The target was a DNA-binding transcriptional regulator of the MerR family, possibly just one domain of it. The site on it was mostly helical, with tyrosines, charged side chains and short stretches of loop. The binder was an 86-residue minibinder.

Target sequence: MRIGDLSARTGASTRALRYYEDQGLLTSTRSAGGHRRYTEADVDRVRYLQRLYLAGLSSQTILTLLPWCLSTPTPDNTDAAFARMSEEREKLDAHIAELSRTRDSLDELIAGNRAFRESHAW

Starting binder sequence: SKEAVIEIFEEAADALENMNDDEFLEFMAKFDNPEYFEDFEGSPDGFYLRLFKNHLQIVMNDSSLSDEEVKEKLKDYLKKLIAQLQ

The starting binder's second helix lay against the target's Tyr19, while its fourth helix and the following loop reached from the target's His95 to Arg15. Each step edited the best binder so far, called the parent sequence, and was compared with it. All structures and effects came from computational prediction, with no experimental confirmation.

## Step 1: Leu25 to Ile, Ala29 to Gly, Phe47 to Leu

The binder's Leu25 rested on the target's Tyr19 and Asp22, Ala29 grazed Tyr19 and Gln23, and Phe47 lay against Leu99. Together, the edits appeared inconsequential for predicted binding and were not kept. Ile25 lost the target's Tyr19 and Leu47 still reached Leu99, while the binder's Asn61 gained a backbone hydrogen bond to the target's Ser13.

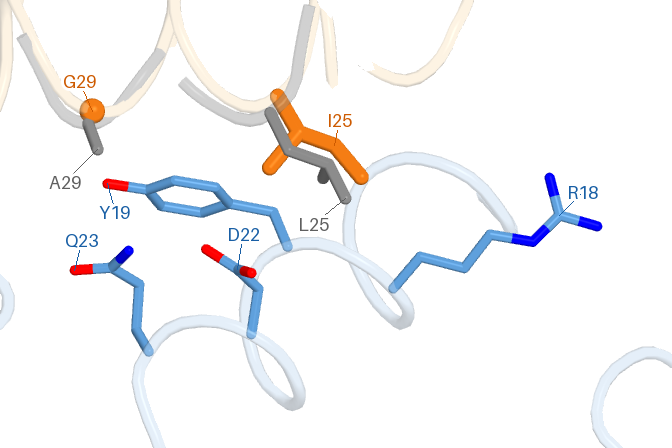
Leu25 to Ile and Ala29 to Gly near the target's Arg18, Tyr19, Asp22 and Gln23, with old side chains gray, new ones orange and target residues blue. The close-ups each come from a single predicted structure, whose polar contacts are dashed; the discussion ignores those that don't recur across predictions.

## Step 2: Gln57 to Met

Gln57, on the binder's fourth helix, leaned on the target's Tyr53. Bearing Met there, the binder was predicted to bind more strongly, and it became the parent sequence. Met57 touched both Tyr53 and Tyr19, and a flexible, nonpolar chain probably suited these rings better than a polar amide. Elsewhere, the binder's Glu41 gained a salt bridge to the target's Lys91, and Phe47 replaced Arg50 against the target's His95.

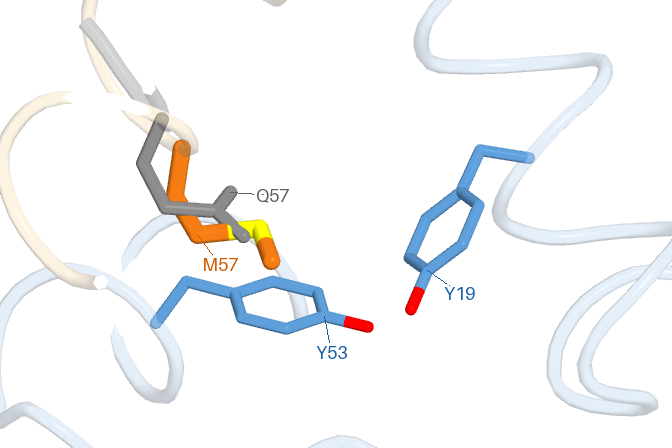
Gln57 to Met beside the target's Tyr19 and Tyr53.

## Step 3: Met28 to Phe, Ala29 to Asp, Met57 to Phe

The binder's Met28 and Met57 both lay on the target's Tyr19, Met57 also met Tyr53, and Ala29 skimmed Tyr19 and Gln23. The modelled complex was likely no tighter or looser, so the parent sequence stayed. Phe28 kept Tyr19, Asp29 hydrogen-bonded to Gln23, and Phe57 traded Tyr19 for the target's Tyr20 and Leu54 while keeping Tyr53. The binder's Met60 lost the target's Ala16, so gains and losses may have cancelled.

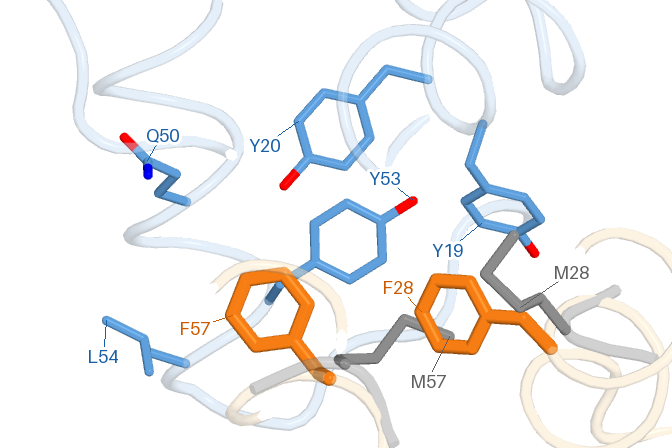
Met57 to Phe and Met28 to Phe among the target's Tyr19, Tyr20, Gln50, Tyr53 and Leu54.

## Step 4: Ser43 to Thr

Ser43, in a binder loop, only brushed the target's His95. Predicted binding was preserved in the mutant, which was not kept. Thr43 was just as peripheral, so its extra methyl group probably had little to touch.

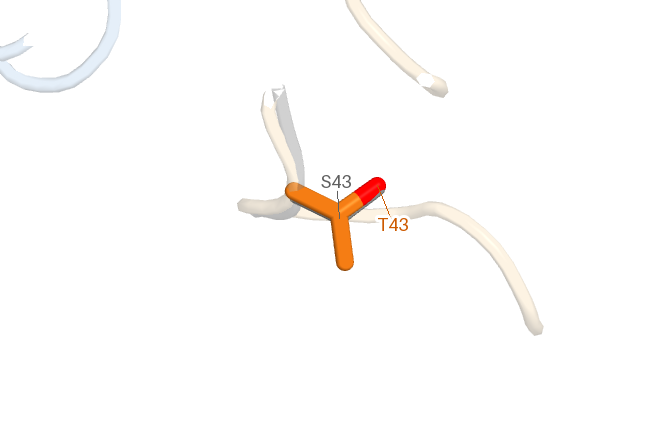
Ser43 to Thr, with no target residue close enough to draw.

## Step 5: Ala29 to Asp, Met57 to Phe, Lys79 to Arg

The binder's Ala29 sat at the edge of the target's Tyr19 and Gln23, Met57 touched Tyr19 and Tyr53, and Lys79 had no lasting contact. These edits appeared to leave predicted binding about the same and were dropped. Asp29 and Phe57 found the same new partners on the target's Gln23, Tyr20 and Leu54, Arg79 found none, and the binder's Met60 slipped off Tyr19. Position 57 seemed to accept either large hydrophobic residue.

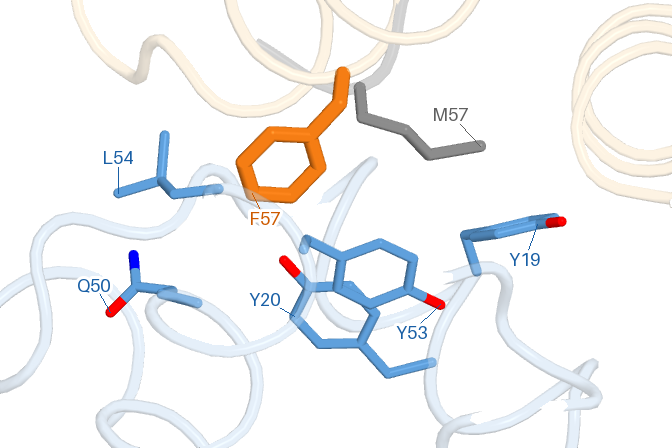
Met57 to Phe among the target's Tyr19, Tyr20, Gln50, Tyr53 and Leu54.

## Step 6: Met60 to Val

Met60, near the end of the binder's fourth helix, covered the target's Ala16 and Tyr19 and hydrogen-bonded through its backbone to Ser13 and Arg15. With Val, the binder was predicted to bind far less strongly, and the edit was discarded. The model could not place it reliably, leaving no contacts to inspect. Val is shorter than Met and less comfortable in a helix, and either could have mattered.

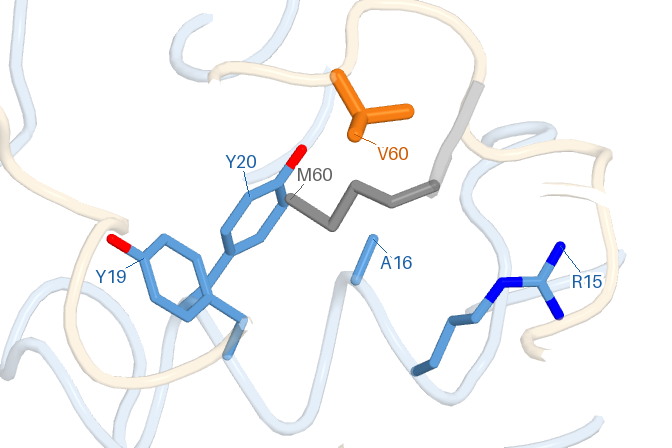
Met60 to Val, laid onto the parent's pose, near the target's Arg15, Ala16, Tyr19 and Tyr20.

## Step 7: Leu25 to Gln, Pro44 to Thr

The binder's Leu25 touched the target's Tyr19, and Pro44 sat against Glu98. The complex was predicted to be tighter, and both edits entered the parent sequence. Gln25 lay along the target's Arg18 and Tyr19 and hydrogen-bonded to the backbone of Arg15. Thr44 gave Glu98 a hydrogen bond that Pro could not offer, and the binder's Ser63 gained hydrogen bonds to the target's Gly11. Better polar pairing plausibly helped, though neither edit was tested alone.

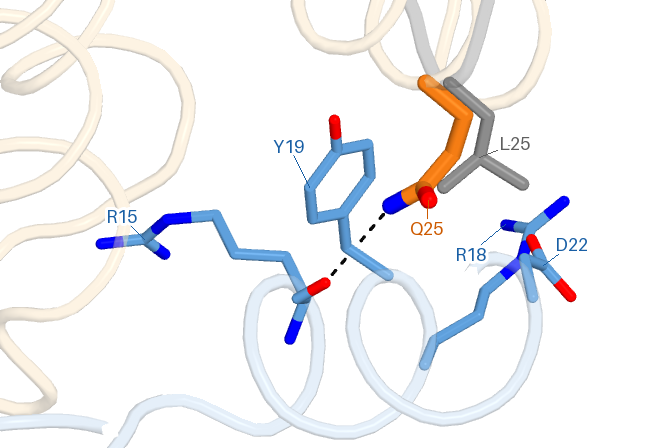
Leu25 to Gln beside the target's Arg15, Arg18, Tyr19 and Asp22.

## Step 8: Met60 to Val

In the new parent sequence, Met60 still contacted the target's Ser13, Arg15, Ala16 and Tyr19. Predicted binding was sharply diminished in the mutant, which was set aside. Again no trustworthy placement emerged, suggesting that the new polar contacts could not make up for losing Met.

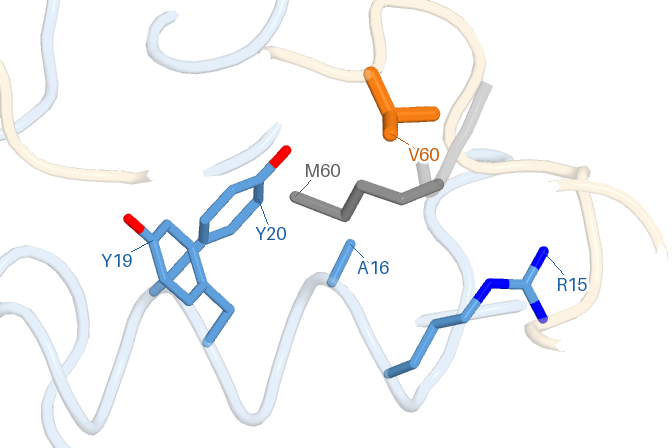
Met60 to Val, overlaid on the parent's pose, with the target's Arg15, Ala16, Tyr19 and Tyr20.

## Step 9: Asn61 to Tyr, Leu65 to Ile

The binder's Asn61 nestled against the target's Ala12 and Ala16 and hydrogen-bonded to Tyr20 and the Ser13 backbone. The backbone of Leu65 bonded to the target's Arg15. The pair appeared highly detrimental to predicted binding and was dropped, with the binding arrangement left uncertain. Tyr may have been too bulky for this spot, or Ile may have disturbed the binder's loop.

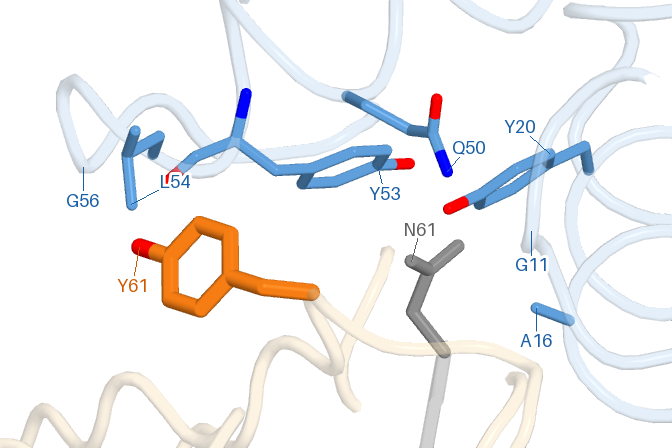
Asn61 to Tyr, laid onto the parent's pose, among target residues including Gly11, Ala16, Tyr20 and Tyr53.

## Step 10: Asn54 to Arg, Met60 to Val, Lys79 to Leu

The binder's Asn54 grazed the target's Gly56, Met60 lay over Ala16 and Tyr19, and Lys79 made no consistent contact. This binder was predicted to bind less strongly and was not kept. Arg54 hydrogen-bonded to the backbone of the target's Leu54, and Leu79 stayed out of the interface. Val60 retained the backbone bonds and touched Arg15 and Ala16, but missed Tyr19. Its earlier results made Val60 the likeliest cause.

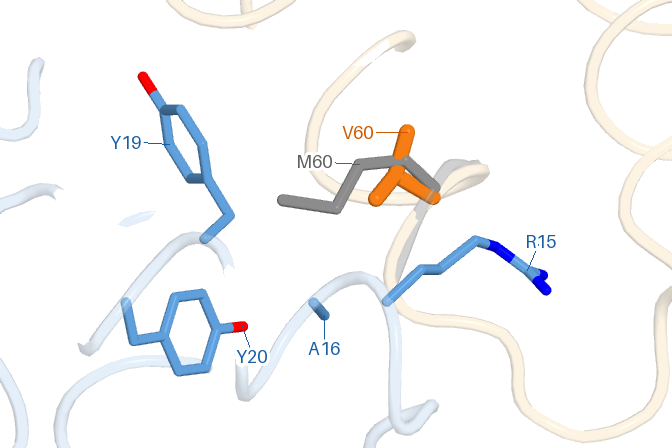
Met60 to Val near the target's Arg15, Ala16, Tyr19 and Tyr20.

## Step 11: Ser43 to Thr

The binder's Ser43 now lay just within reach of the target's His95 and Glu98. The modelled complex was likely no different, and the parent sequence stood. Thr43 made the same glancing contacts, consistent with a position on the fringe.

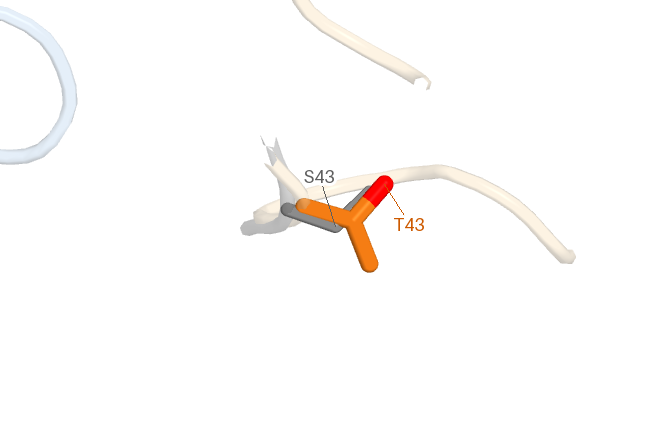
Ser43 to Thr, with no target residue near enough to show.

## Step 12: Met60 to Val, Asn61 to Ala

These binder neighbours both touched the target's Ser13 and Ala16, with Met60 also meeting Arg15 and Tyr19, and Asn61 meeting Ala12 and Tyr20. Predicted binding was diminished, and the mutant was dropped. Both positions kept their backbone bonds, but Val60 missed Tyr19 and Ala61 gave up the Tyr20 bond and the close fit against Ala12 and Ala16. The binder's Arg50 also lost a salt bridge to the target's Glu88. Val60 was again a suspect, though not isolated here.

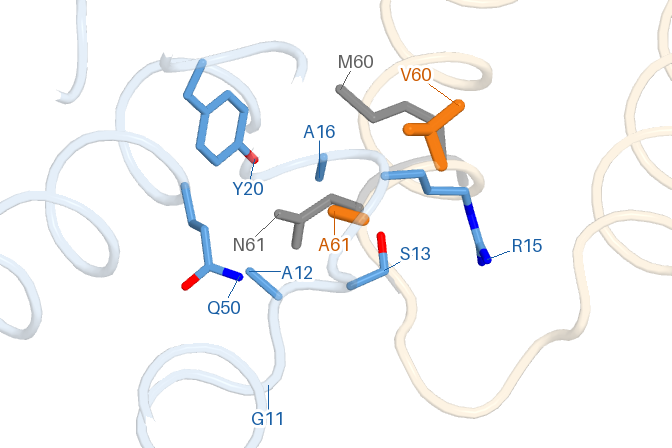
Asn61 to Ala and Met60 to Val near target residues including Ser13, Arg15, Ala16 and Tyr20.

## Step 13: Asp62 to Asn

Asp62, in the loop after the binder's fourth helix, hydrogen-bonded through its backbone to the target's Arg15. The edit appeared inconsequential for predicted binding and was not kept. Asn62 made the same bond, which probably explained why the charge was dispensable.

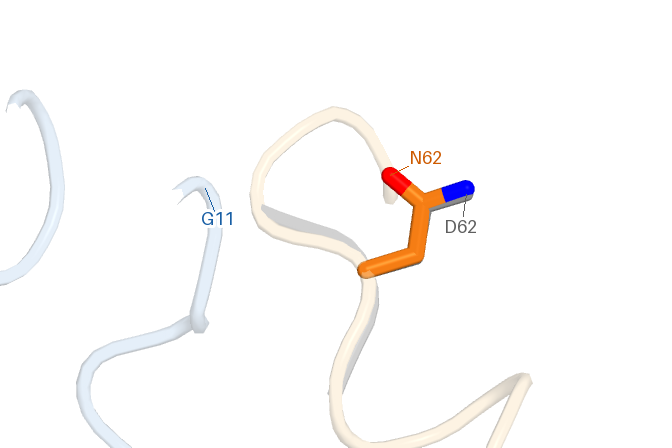
Asp62 to Asn near the target's Gly11.

## Step 14: Ser66 to Gln

Ser66, in the same binder loop, had only a faint contact with the target's Arg15. With Gln, the binder was predicted to bind far less strongly, could not be positioned with confidence, and was discarded. The contacts did not explain this. Ser just before a helix often caps it, so Gln may have unsettled the start of the binder's fifth helix.

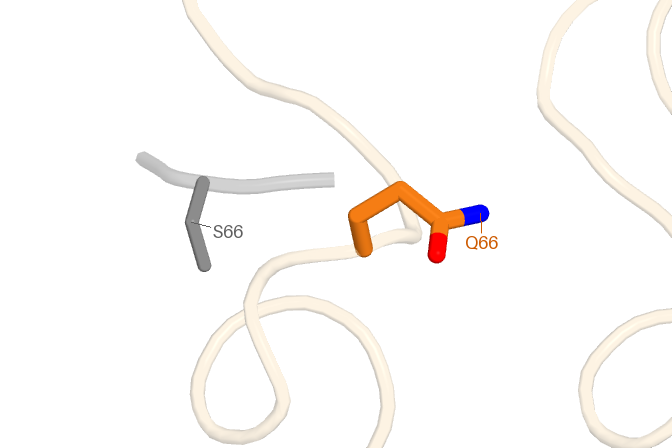
Ser66 to Gln, laid onto the parent's pose, with no target residue close enough to draw.

## Step 15: Tyr36 to Asn, Asn54 to Arg, Asn61 to Ala

The binder's Tyr36 had no regular target partner, Asn54 skimmed the target's Gly56, and Asn61 contacted Ala12, Ser13, Ala16 and Tyr20. The complex was predicted to be tighter, and all three edits joined the parent sequence. Arg54 reached the target's Leu54 and Gly56, hydrogen-bonding to the Leu54 backbone. Ala61 kept only the Ser13 backbone bond, and Asn36 stayed clear of the target.

Arg's reach and Ala's liking for helices may both have helped, but no edit could be credited alone. Both had earlier accompanied Val60, strengthening the inference that Val caused those setbacks.

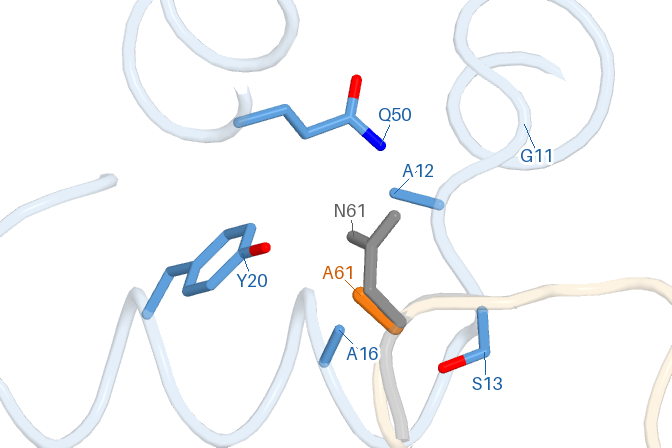
Asn61 to Ala near target residues including Ala12, Ser13, Ala16 and Tyr20.

## Step 16: Asp21 to Ala, Val59 to Met, Ser63 to Asn

The binder's Asp21 and Val59 lightly touched the target's Arg18 and Arg15, respectively, while Ser63 hydrogen-bonded to Gly11 and rested on Ser13. Predicted binding was preserved, and the parent sequence stayed. Ala21 lost contact and Met59 remained marginal. Asn63 kept the backbone pairing with Gly11 and reached the target's Ser7 and Ala12, apparently without net benefit.

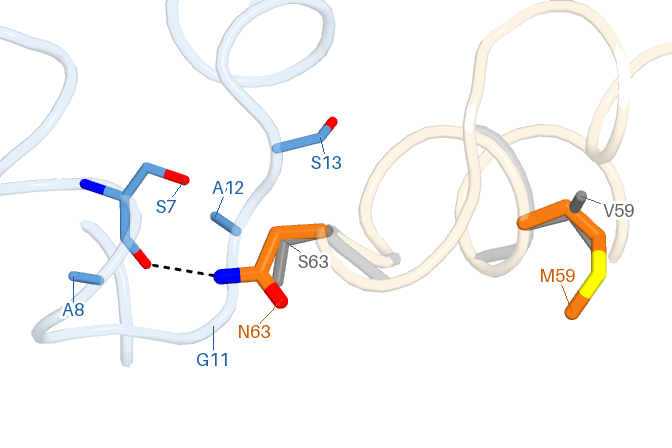
Ser63 to Asn and Val59 to Met near the target's Ser7, Ala8, Gly11, Ala12 and Ser13.

## The resulting binder

The best design came from step 15 and carried Leu25 to Gln, Tyr36 to Asn, Pro44 to Thr, Asn54 to Arg, Gln57 to Met and Asn61 to Ala. Its predicted binding was far better than the starting binder's, with a confidently modelled interface.

Final binder sequence: SKEAVIEIFEEAADALENMNDDEFQEFMAKFDNPENFEDFEGSTDGFYLRLFKRHLMIVMADSSLSDEEVKEKLKDYLKKLIAQLQ

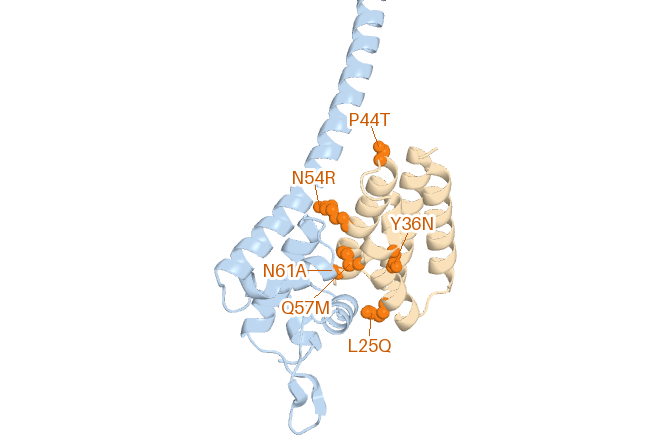
The final complex, with the target pale blue, the binder pale orange and side chains that differ from the start as orange spheres.

## What the predictions favored

The predictions favored a hydrophobic centre, with binder Met28, Met57 and Met60 around the target's Tyr19. Met beat Gln at position 57, and Phe seemed tolerated there. Beside this centre, binder positions 60 to 63 and 65 held the target's Gly11, Ser13 and Arg15 through backbone hydrogen bonds, so the shape of that stretch seemed important, with a small residue fitting at 61.

Around the edge, the favored design paired polar binder residues with target partners: Gln25 with the Arg15 backbone, Thr44 with Glu98, and Arg54 with the Leu54 backbone, though each arrived alongside other edits. The binder's Asp32 hydrogen-bonded to the target's Tyr19 and Ser59, and its Asp22, Glu41 and Asp67 formed salt bridges to the target's Arg18, Lys91 and Arg15. These four acidic residues were never varied.

The predictions argued against Val at binder position 60, Gln at 66, and Tyr61 combined with Ile65. Conservative swaps at 43 and 62 offered no predicted gain.